# Reading a minibinder interface on PAP11

The binder covers a largely nonpolar surface of probable plastid-lipid-associated protein 11 (PAP11), a chloroplast protein of Arabidopsis thaliana. This surface runs from a helical region, where hydrophobic side chains lie among lysines and glutamates, across several strands to a loop bearing a tryptophan.

Target sequence: CSIFANPAQRAKRKLLELISEEDRGLRTQKDPKKRDEIVNAIESMTVIGRSSITTDDSLSATWRLLWTTEKEQLFIIEKAGLFGTTAGDVLQVIDVNKRILNNVITFPPDGVFFVRSDIDIASPQRVNFRFNSAVLRGKNWELPLPPFGKGWFENVYMDGEIRVAKDIRGDYLIVDRAPYNWTESFV

Starting binder sequence: SPETYLEQAKELLREAKELARQAVEEDRAGNYQEALLLYFQAIWKLFRALFELEWALEQETDPSRREQLERLIKELEDKIREYLERARQLEEKLS

Structure prediction before any mutation:
């Protein structure tokens, strides 16, 4: 028992421990009981984060996927082996001032799939987004793909390390701040 | 209908086969950049079809239909590997 951890820090550590062996959510898809445990821990974080502003300038970052329930991202991660690679970091790159969000799946050493979106701040915790374009890029080529969709997500908890979000489809996202910045123009 | 995913997958498969046919034509003509992009477009269609079929399988309870879906999934994966092998060869030529 840590006498230096407050209840919020304990709830955060419990959440991070629960997701740590879930392969970014791939294992959770096959374990409804584990999913329920994680969702309950997310609700604790939601209570802790209630009334905070999670859409200010501190939202601007390269965010790295720790765990999600979103089927499409998980499918792409799972099937990377079919393409002879593994999915590297999966990112959300947000710039609130420029009103952009890029959703990125990396496939080292040179592959990337990314979706460009416009965003707007709908409330202290809610961000609306609309997909603009999608790109699949290899070493010496780039393929534009048609994007679909619009929606919103709510950052129900955010601090200097992690962000926890819920979206319009009822999916969850847990991300941390990457120790690097990702841009479309890698050298 | 429980067959919506299958219908979507069948359409994507048809589109992928046409793109692959065009890729082979460009490949044979020595237009390697065009062939490469057409192969990746075909692969992308197959990958989307695979997504639809895997979710259909997740929902299917009849053993016979599950087996049919599993066979089609394997055929799609094999076709993705086939087109991807050629695309990688073309990518090497263009490096």
């Amino acid at each position: 028992c840590s006498i230096f951890a407050n209840p919020a820090q304990r709830a955060k550590r419990k959440l991070l421990e629960l997701i740590s062996e879930e392969d970014r959510g791939l294992r959770t898809q096959k374990d409804p009981k584990k999913r329920d445990e994680i969702v309950n821990a997310i609700e604790s974080m939601t209570v802790i984060g209630r009334s905070s502003i999670t859409t200010d300038d501190s939202l601007s970052a390269t965010w790295r996927l720790l765990w999600t329930t979103e089927k499409e991202q998980l499918f792409i991660i799972e099937k990377a082996g079919l393409f002879g690679t593994t999915a590297g970091d999966v990112l959300q790159v947000i710039d609130v001032n420029k009103r952009i969000l890029n959703n990125v799946i990396t496939f080292p050493p040179d592959g990337v799939f990314f979706v460009r979106s416009d965003i707007d701040i709908a409330s202290p915790q809610r961000v609306n987004f609309r997909f603009n374009s999608a790109v699949l890029r290899g070493k010496n080529w780039e393929l534009p793909l048609p994007p679909f969709g619009k929606g919103w997500f709510e950052n129900v908890y955010m601090d200097g390390e992690i962000r926890v979000a819920k979206d319009i489809r009822g999916d969850y996202l847990i991300v941390d701040r990457a120790p690097y910045n990702w841009t479309e123009s890698f050298v | 209908s429980p067959e919506t995913y299958l219908e979507q997958a069948k359409e994507l498969l048809r589109e992928a086969k046409e793109l692959a046919r065009q890729a082979v034509e460009e490949d044979r003509a020595g237009n390697y950049q065009e062939a490469l992009l057409l192969y990746f477009q075909a692969i992308w269609k197959l990958f989307r079809a695979l997504f639809e079929l895997e979710w259909a399988l997740e929902q299917e309870t009849d053993p016979s239909r599950r087996e049919q879906l599993e066979r089609l999934i394997k055929e799609l994966e094999d076709k993705i590997r086939e087109y991807l092998e050629r695309a990688r060869q073309l990518e090497e030529k263009l490096s």

The 95-residue binder meets the target with its second and third helices. All structures and outcomes here are computed, and none has been confirmed by experiment. Each variant mutates the reference, meaning the best binder so far, and is compared with it.

## 1. Trp55→Leu/Glu91→Tyr

Binder Trp55, in helix 2, rests against target Lys71, while Glu91, in helix 3, touches and hydrogen-bonds to target Trp141. Versus the starting reference, this variant is predicted to be the stronger binder, and it becomes the reference.

Leu55 only grazes Lys71, which now forms a salt bridge with binder Glu58. Tyr91 lies against target Asn140 and hydrogen-bonds to it. Removing the bulky indole may free the lysine for charge pairing, but neither mutation is tested alone.

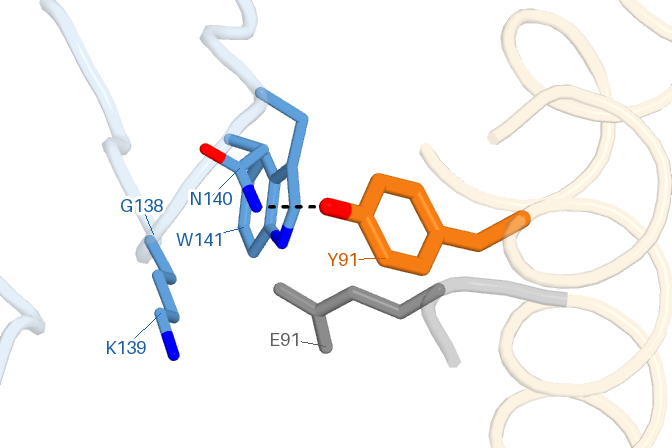
Glu91→Tyr beside target Asn140 and Trp141, with the old side chain gray, the new one orange and target residues blue. Each close-up shows one of several predicted models, with close polar atoms joined by dashes; only those that persist from model to model count as bonds in the text.

## 2. Lys45→Gln/Tyr91→Glu

Binder Lys45, in helix 2, has no steady target partner, and Tyr91 bonds to target Asn140. With both mutations, the modelled grip tightens, and both are carried forward.

Glu91 regains its hydrogen bond to target Trp141, which binder Leu37 now also touches. Gln45 makes no lasting contact. The gain could reflect better engagement of Trp141, the binder's more negative charge, or both.

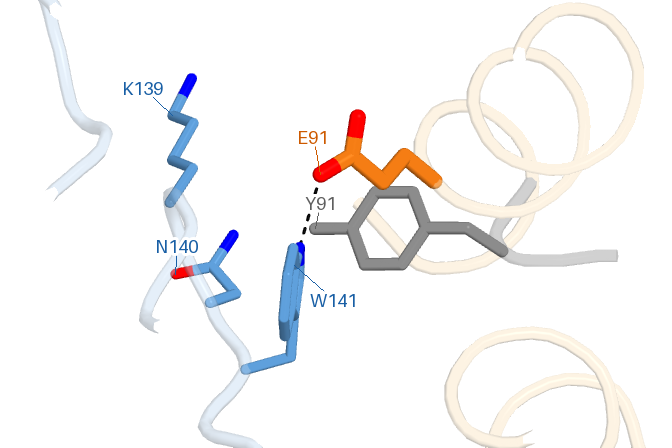
Tyr91→Glu beside target Lys139, Asn140 and Trp141.

## 3. Leu37→Tyr/Gln45→Lys

In binder helix 2, Leu37 leans on target Trp141 and Gln45 has no partner. If these mutations are introduced, binding is expected to weaken slightly, so the reference stands.

Tyr37 lies on target Leu143 and Pro144 instead, and Lys45 remains unengaged. Binder Leu36 also loses Trp141, and binder Gln41 loses Leu143. The larger ring may disturb more packing than it supplies.

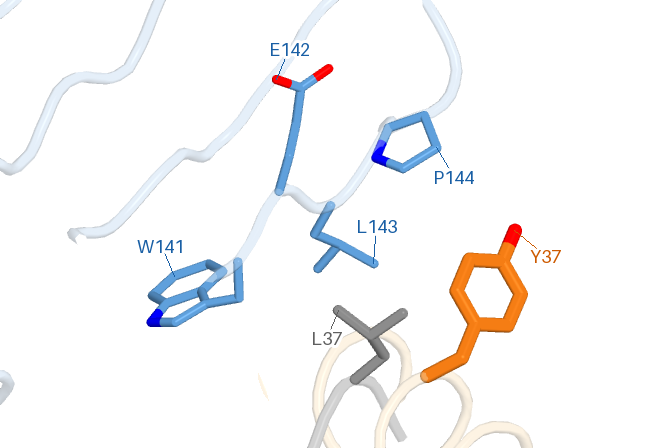
Leu37→Tyr with target Trp141, Leu143 and Pro144.

## 4. Gln45→Lys/Phe51→Trp

Binder Phe51, in helix 2, sits against target Lys71, Glu72 and Phe75, whereas Gln45 lacks steady contacts. Benchmarked against the reference, this variant ranks lower for predicted binding and is dropped.

Trp51 keeps the same three neighbors, but the salt bridge from binder Glu54 to target Lys79 disappears. The indole may be too bulky here, although Lys45 could share the blame.

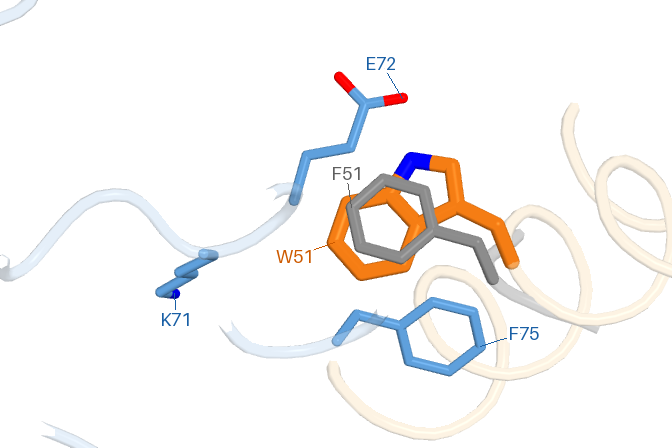
Phe51→Trp with target Lys71, Glu72 and Phe75.

## 5. Gln45→Lys/Phe47→Tyr

The same mutation of the unengaged Gln45 now accompanies one at binder Phe47, a helix 2 residue nestled among target Phe75, Ile76, Lys79 and Phe83. Versus the reference, the variant is predicted to be a far weaker binder and is discarded.

Tyr47 retains those neighbors and adds hydrogen bonds to the backbone of Phe75 and Ile76. Burying a hydroxyl means stripping away its water, and in this greasy pocket the cost plausibly exceeds what the bonds repay. The effect is not separated from that of Lys45.

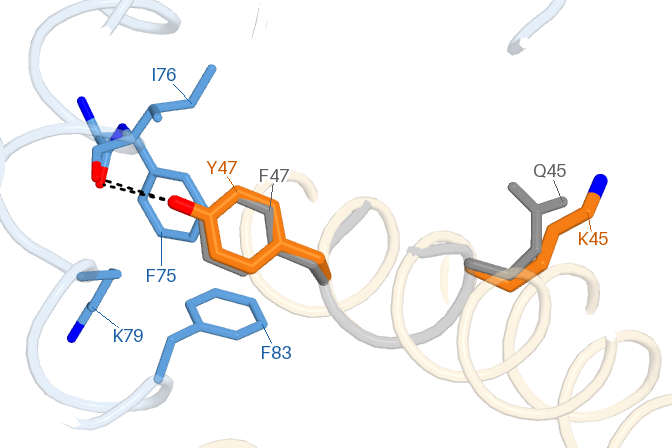
Phe47→Tyr/Gln45→Lys with target Phe75, Ile76, Lys79 and Phe83.

## 6. Gln33→Leu/Gln45→Lys

Binder Gln33, early in helix 2, brushes target Trp141, and Gln45 has no stable contact. Altering both loosens the computed grip, and the reference stays.

Neither new side chain holds on to the target, so the contacts do little to explain the loss.

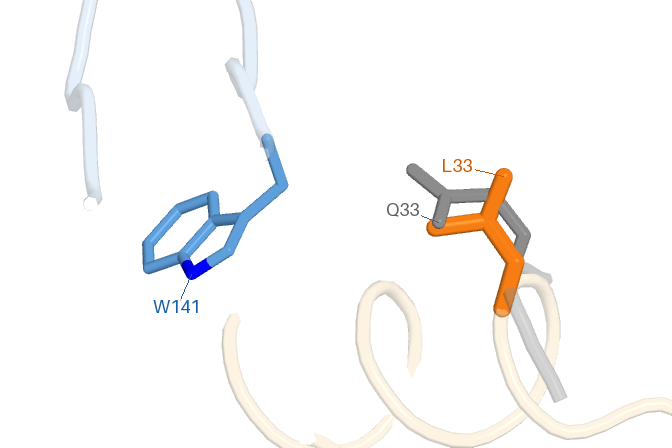
Gln33→Leu near target Trp141.

## 7. Arg48→Met/Leu84→Met/Arg88→Tyr

Binder Arg48, in helix 2, has no steady partner. In helix 3, Leu84 presses on target Phe83, which Arg88 only skims in the reference. With all three mutations, binding is expected to improve, and the variant becomes the reference.

Met84 keeps the Phe83 contact, Tyr88 hydrogen-bonds to that residue's backbone, and Met48 stays unengaged. A better fit around Phe83 is a reasonable inference, though no single mutation can take the credit.

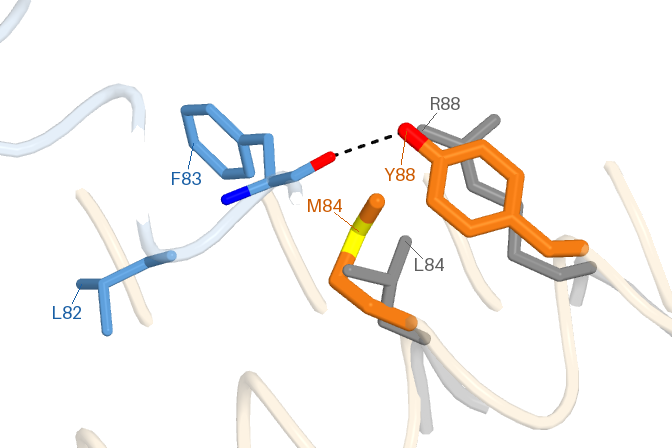
Leu84→Met/Arg88→Tyr beside target Leu82 and Phe83.

## 8. Trp44→Tyr/Met48→Trp/Leu55→Glu

Along binder helix 2, Trp44 covers target Phe113 and Leu145, Met48 has no partner, and Leu55 grazes target Lys71. Benchmarked against the reference, the variant ranks about equally for predicted binding and is not adopted.

Tyr44 keeps both strand contacts, Trp48 reaches target Glu72 and Ile76, and Glu55 forms a salt bridge with Lys71. Binder Leu37 and Phe40 gain target Leu143 and Leu136 respectively, while binder Ile43 loses target Phe83. Gains and losses may cancel.

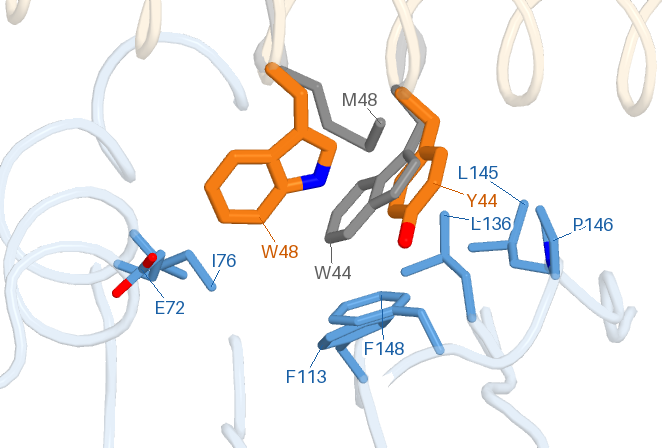
Trp44→Tyr/Met48→Trp with target residues including Glu72, Ile76, Phe113 and Leu145.

## 9. Leu55→Glu

Binder Leu55, in marginal contact with target Lys71, is now mutated alone. Versus the reference, this variant is predicted to bind about equally well, so leucine stays.

Glu55 again pairs with Lys71. Salt bridges at an interface's edge often yield little because water already solvates both charges, which may be the case here.

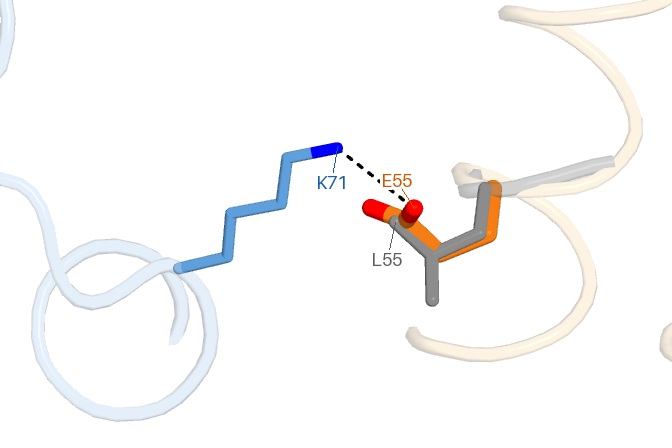
Leu55→Glu beside target Lys71.

## 10. Val24→Lys/Leu38→Lys/Gln45→Lys

Binder Val24, in helix 1, and Leu38 and Gln45, in helix 2, all lack steady target contacts. Turning them into lysines leaves the modelled grip much as it is, and the reference is retained.

None of the lysines engages the target. Unless the other two compensate for it, Lys45 seems to cost little, which points toward its companion mutations as the main liabilities in variants 3 to 6.

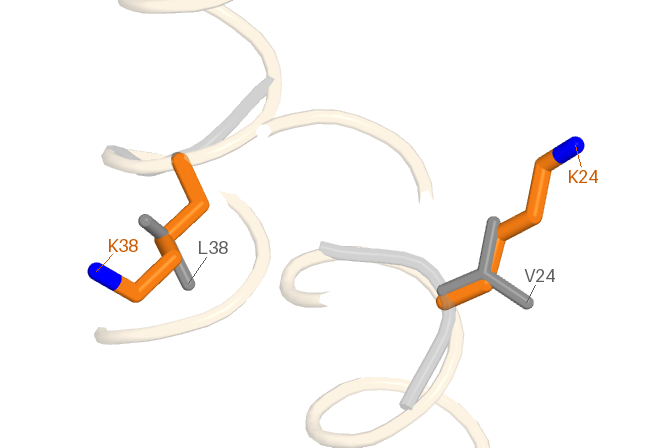
Val24→Lys/Leu38→Lys, with no target residue near enough to draw.

## 11. Gln45→Glu/Leu55→Glu

Binder Gln45 has no partner, and Leu55 lightly touches target Lys71. If both become glutamate, binding is expected to stay about the same, and neither mutation is kept.

Glu55 bridges to Lys71. Binder Phe40 and Trp44 pick up target Leu136, and binder Leu37 takes over from Gln41 on target Leu143. Glu45 finds no partner, and neither the added charge nor the rearranged packing seems to bring a net benefit.

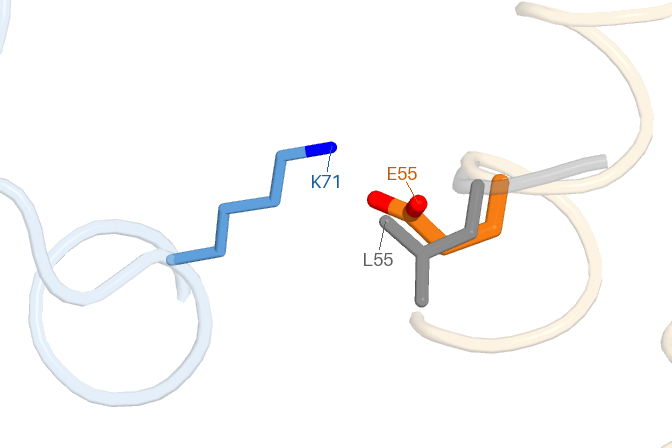
Leu55→Glu with target Lys71.

## 12. Arg81→Leu

Binder Arg81, in helix 3, lies against target Leu82. Benchmarked against the reference, the variant ranks about level for computed binding, and arginine stays.

Leu81 preserves the contact, while binder Glu54 loses its salt bridge to target Lys79. The aliphatic stem of arginine probably already supplies the nonpolar surface that Leu82 needs.

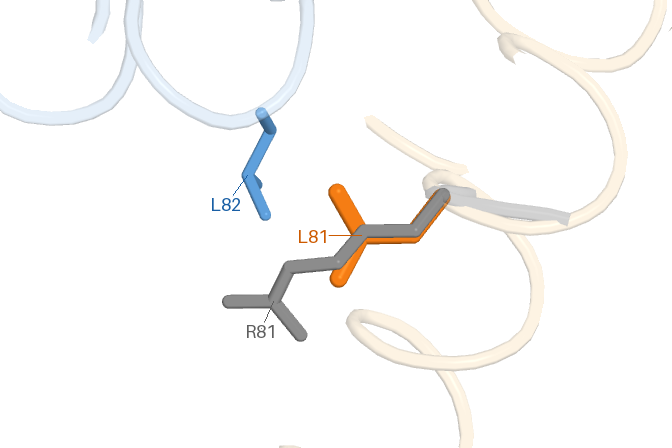
Arg81→Leu beside target Leu82.

## 13. Met48→Trp/Leu55→Glu

Binder Met48 has no lasting contact, and Leu55 just reaches target Lys71. Versus the reference, this variant is predicted to be a slightly stronger binder, and both mutations are adopted.

Trp48 settles against target Glu72 and Ile76, and Glu55 pairs with Lys71. Since Leu55→Glu alone is neutral, the gain likely comes from the large indole spanning a gap that arginine and methionine leave open. Variant 8 differs only by Trp44→Tyr, suggesting that the smaller ring there erases this modest benefit.

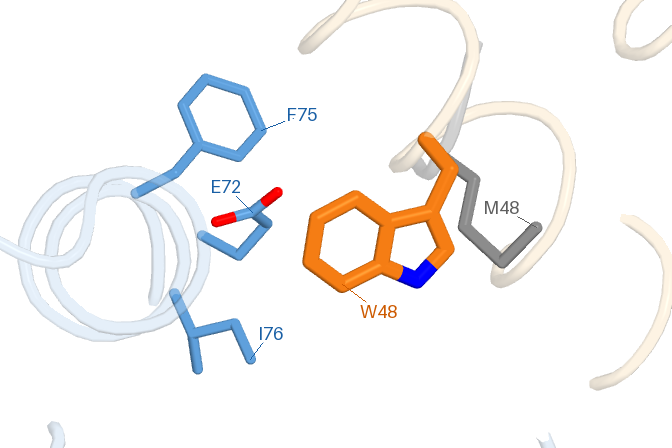
Met48→Trp with target Glu72, Phe75 and Ile76.

## 14. Ile80→Tyr

Binder Ile80, in helix 3, rests on target Leu82. Replacing it with tyrosine loosens the predicted grip, so isoleucine remains.

Tyr80 still touches Leu82, and binder Arg81 and Ser95 gain target Phe83 and Lys139 respectively. However, binder Ile43 and Phe47 lose Phe83, and binder Leu50 loses target Phe75. The bigger side chain may wedge helix 2 away from these phenylalanines.

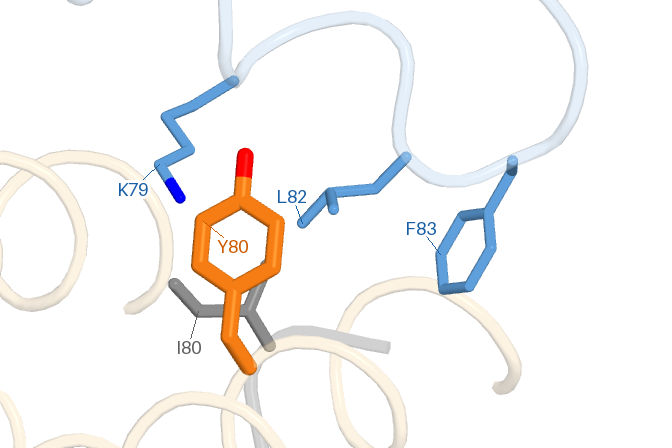
Ile80→Tyr with target Lys79, Leu82 and Phe83.

## What PAP11 asks of a binder

The best design is variant 13, predicted to bind far better than the start. It carries Lys45→Gln/Arg48→Trp/Trp55→Glu/Leu84→Met/Arg88→Tyr.

Final sequence: SPETYLEQAKELLREAKELARQAVEEDRAGNYQEALLLYFQAIWQLFWALFELEEALEQETDPSRREQLERLIKELEDKIREYMERAYQLEEKLS

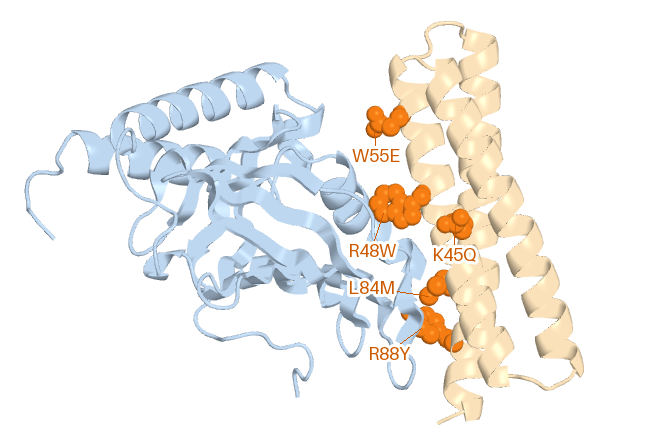
The final complex, with the target pale blue, the binder pale orange and side chains that differ from the start as orange spheres.

The predictions favor an aromatic face on binder helix 2. Phe47 and Phe51 fit the target's helical patch around Phe75, Trp44 covers target Phe113 and Leu145, and Trp48 appears to add a little by reaching target Glu72 and Ile76. On helix 3, they favor compact Ile80 against target Leu82, and Met84 with Tyr88 at target Phe83, a pair never tested separately. Binder Leu36, Leu37 and Glu91 gather around target Trp141.

The periphery is more permissive in the models: leucine or glutamate serves at binder position 55, and arginine or leucine at 81. The predictions argue most strongly against a hydroxyl at binder position 47, and also against larger rings at 80, 51 and, mildly, 37, although only the mutation at 80 is tested alone. Preserving the nonpolar fit appears to matter more than adding hydrogen bonds or salt bridges.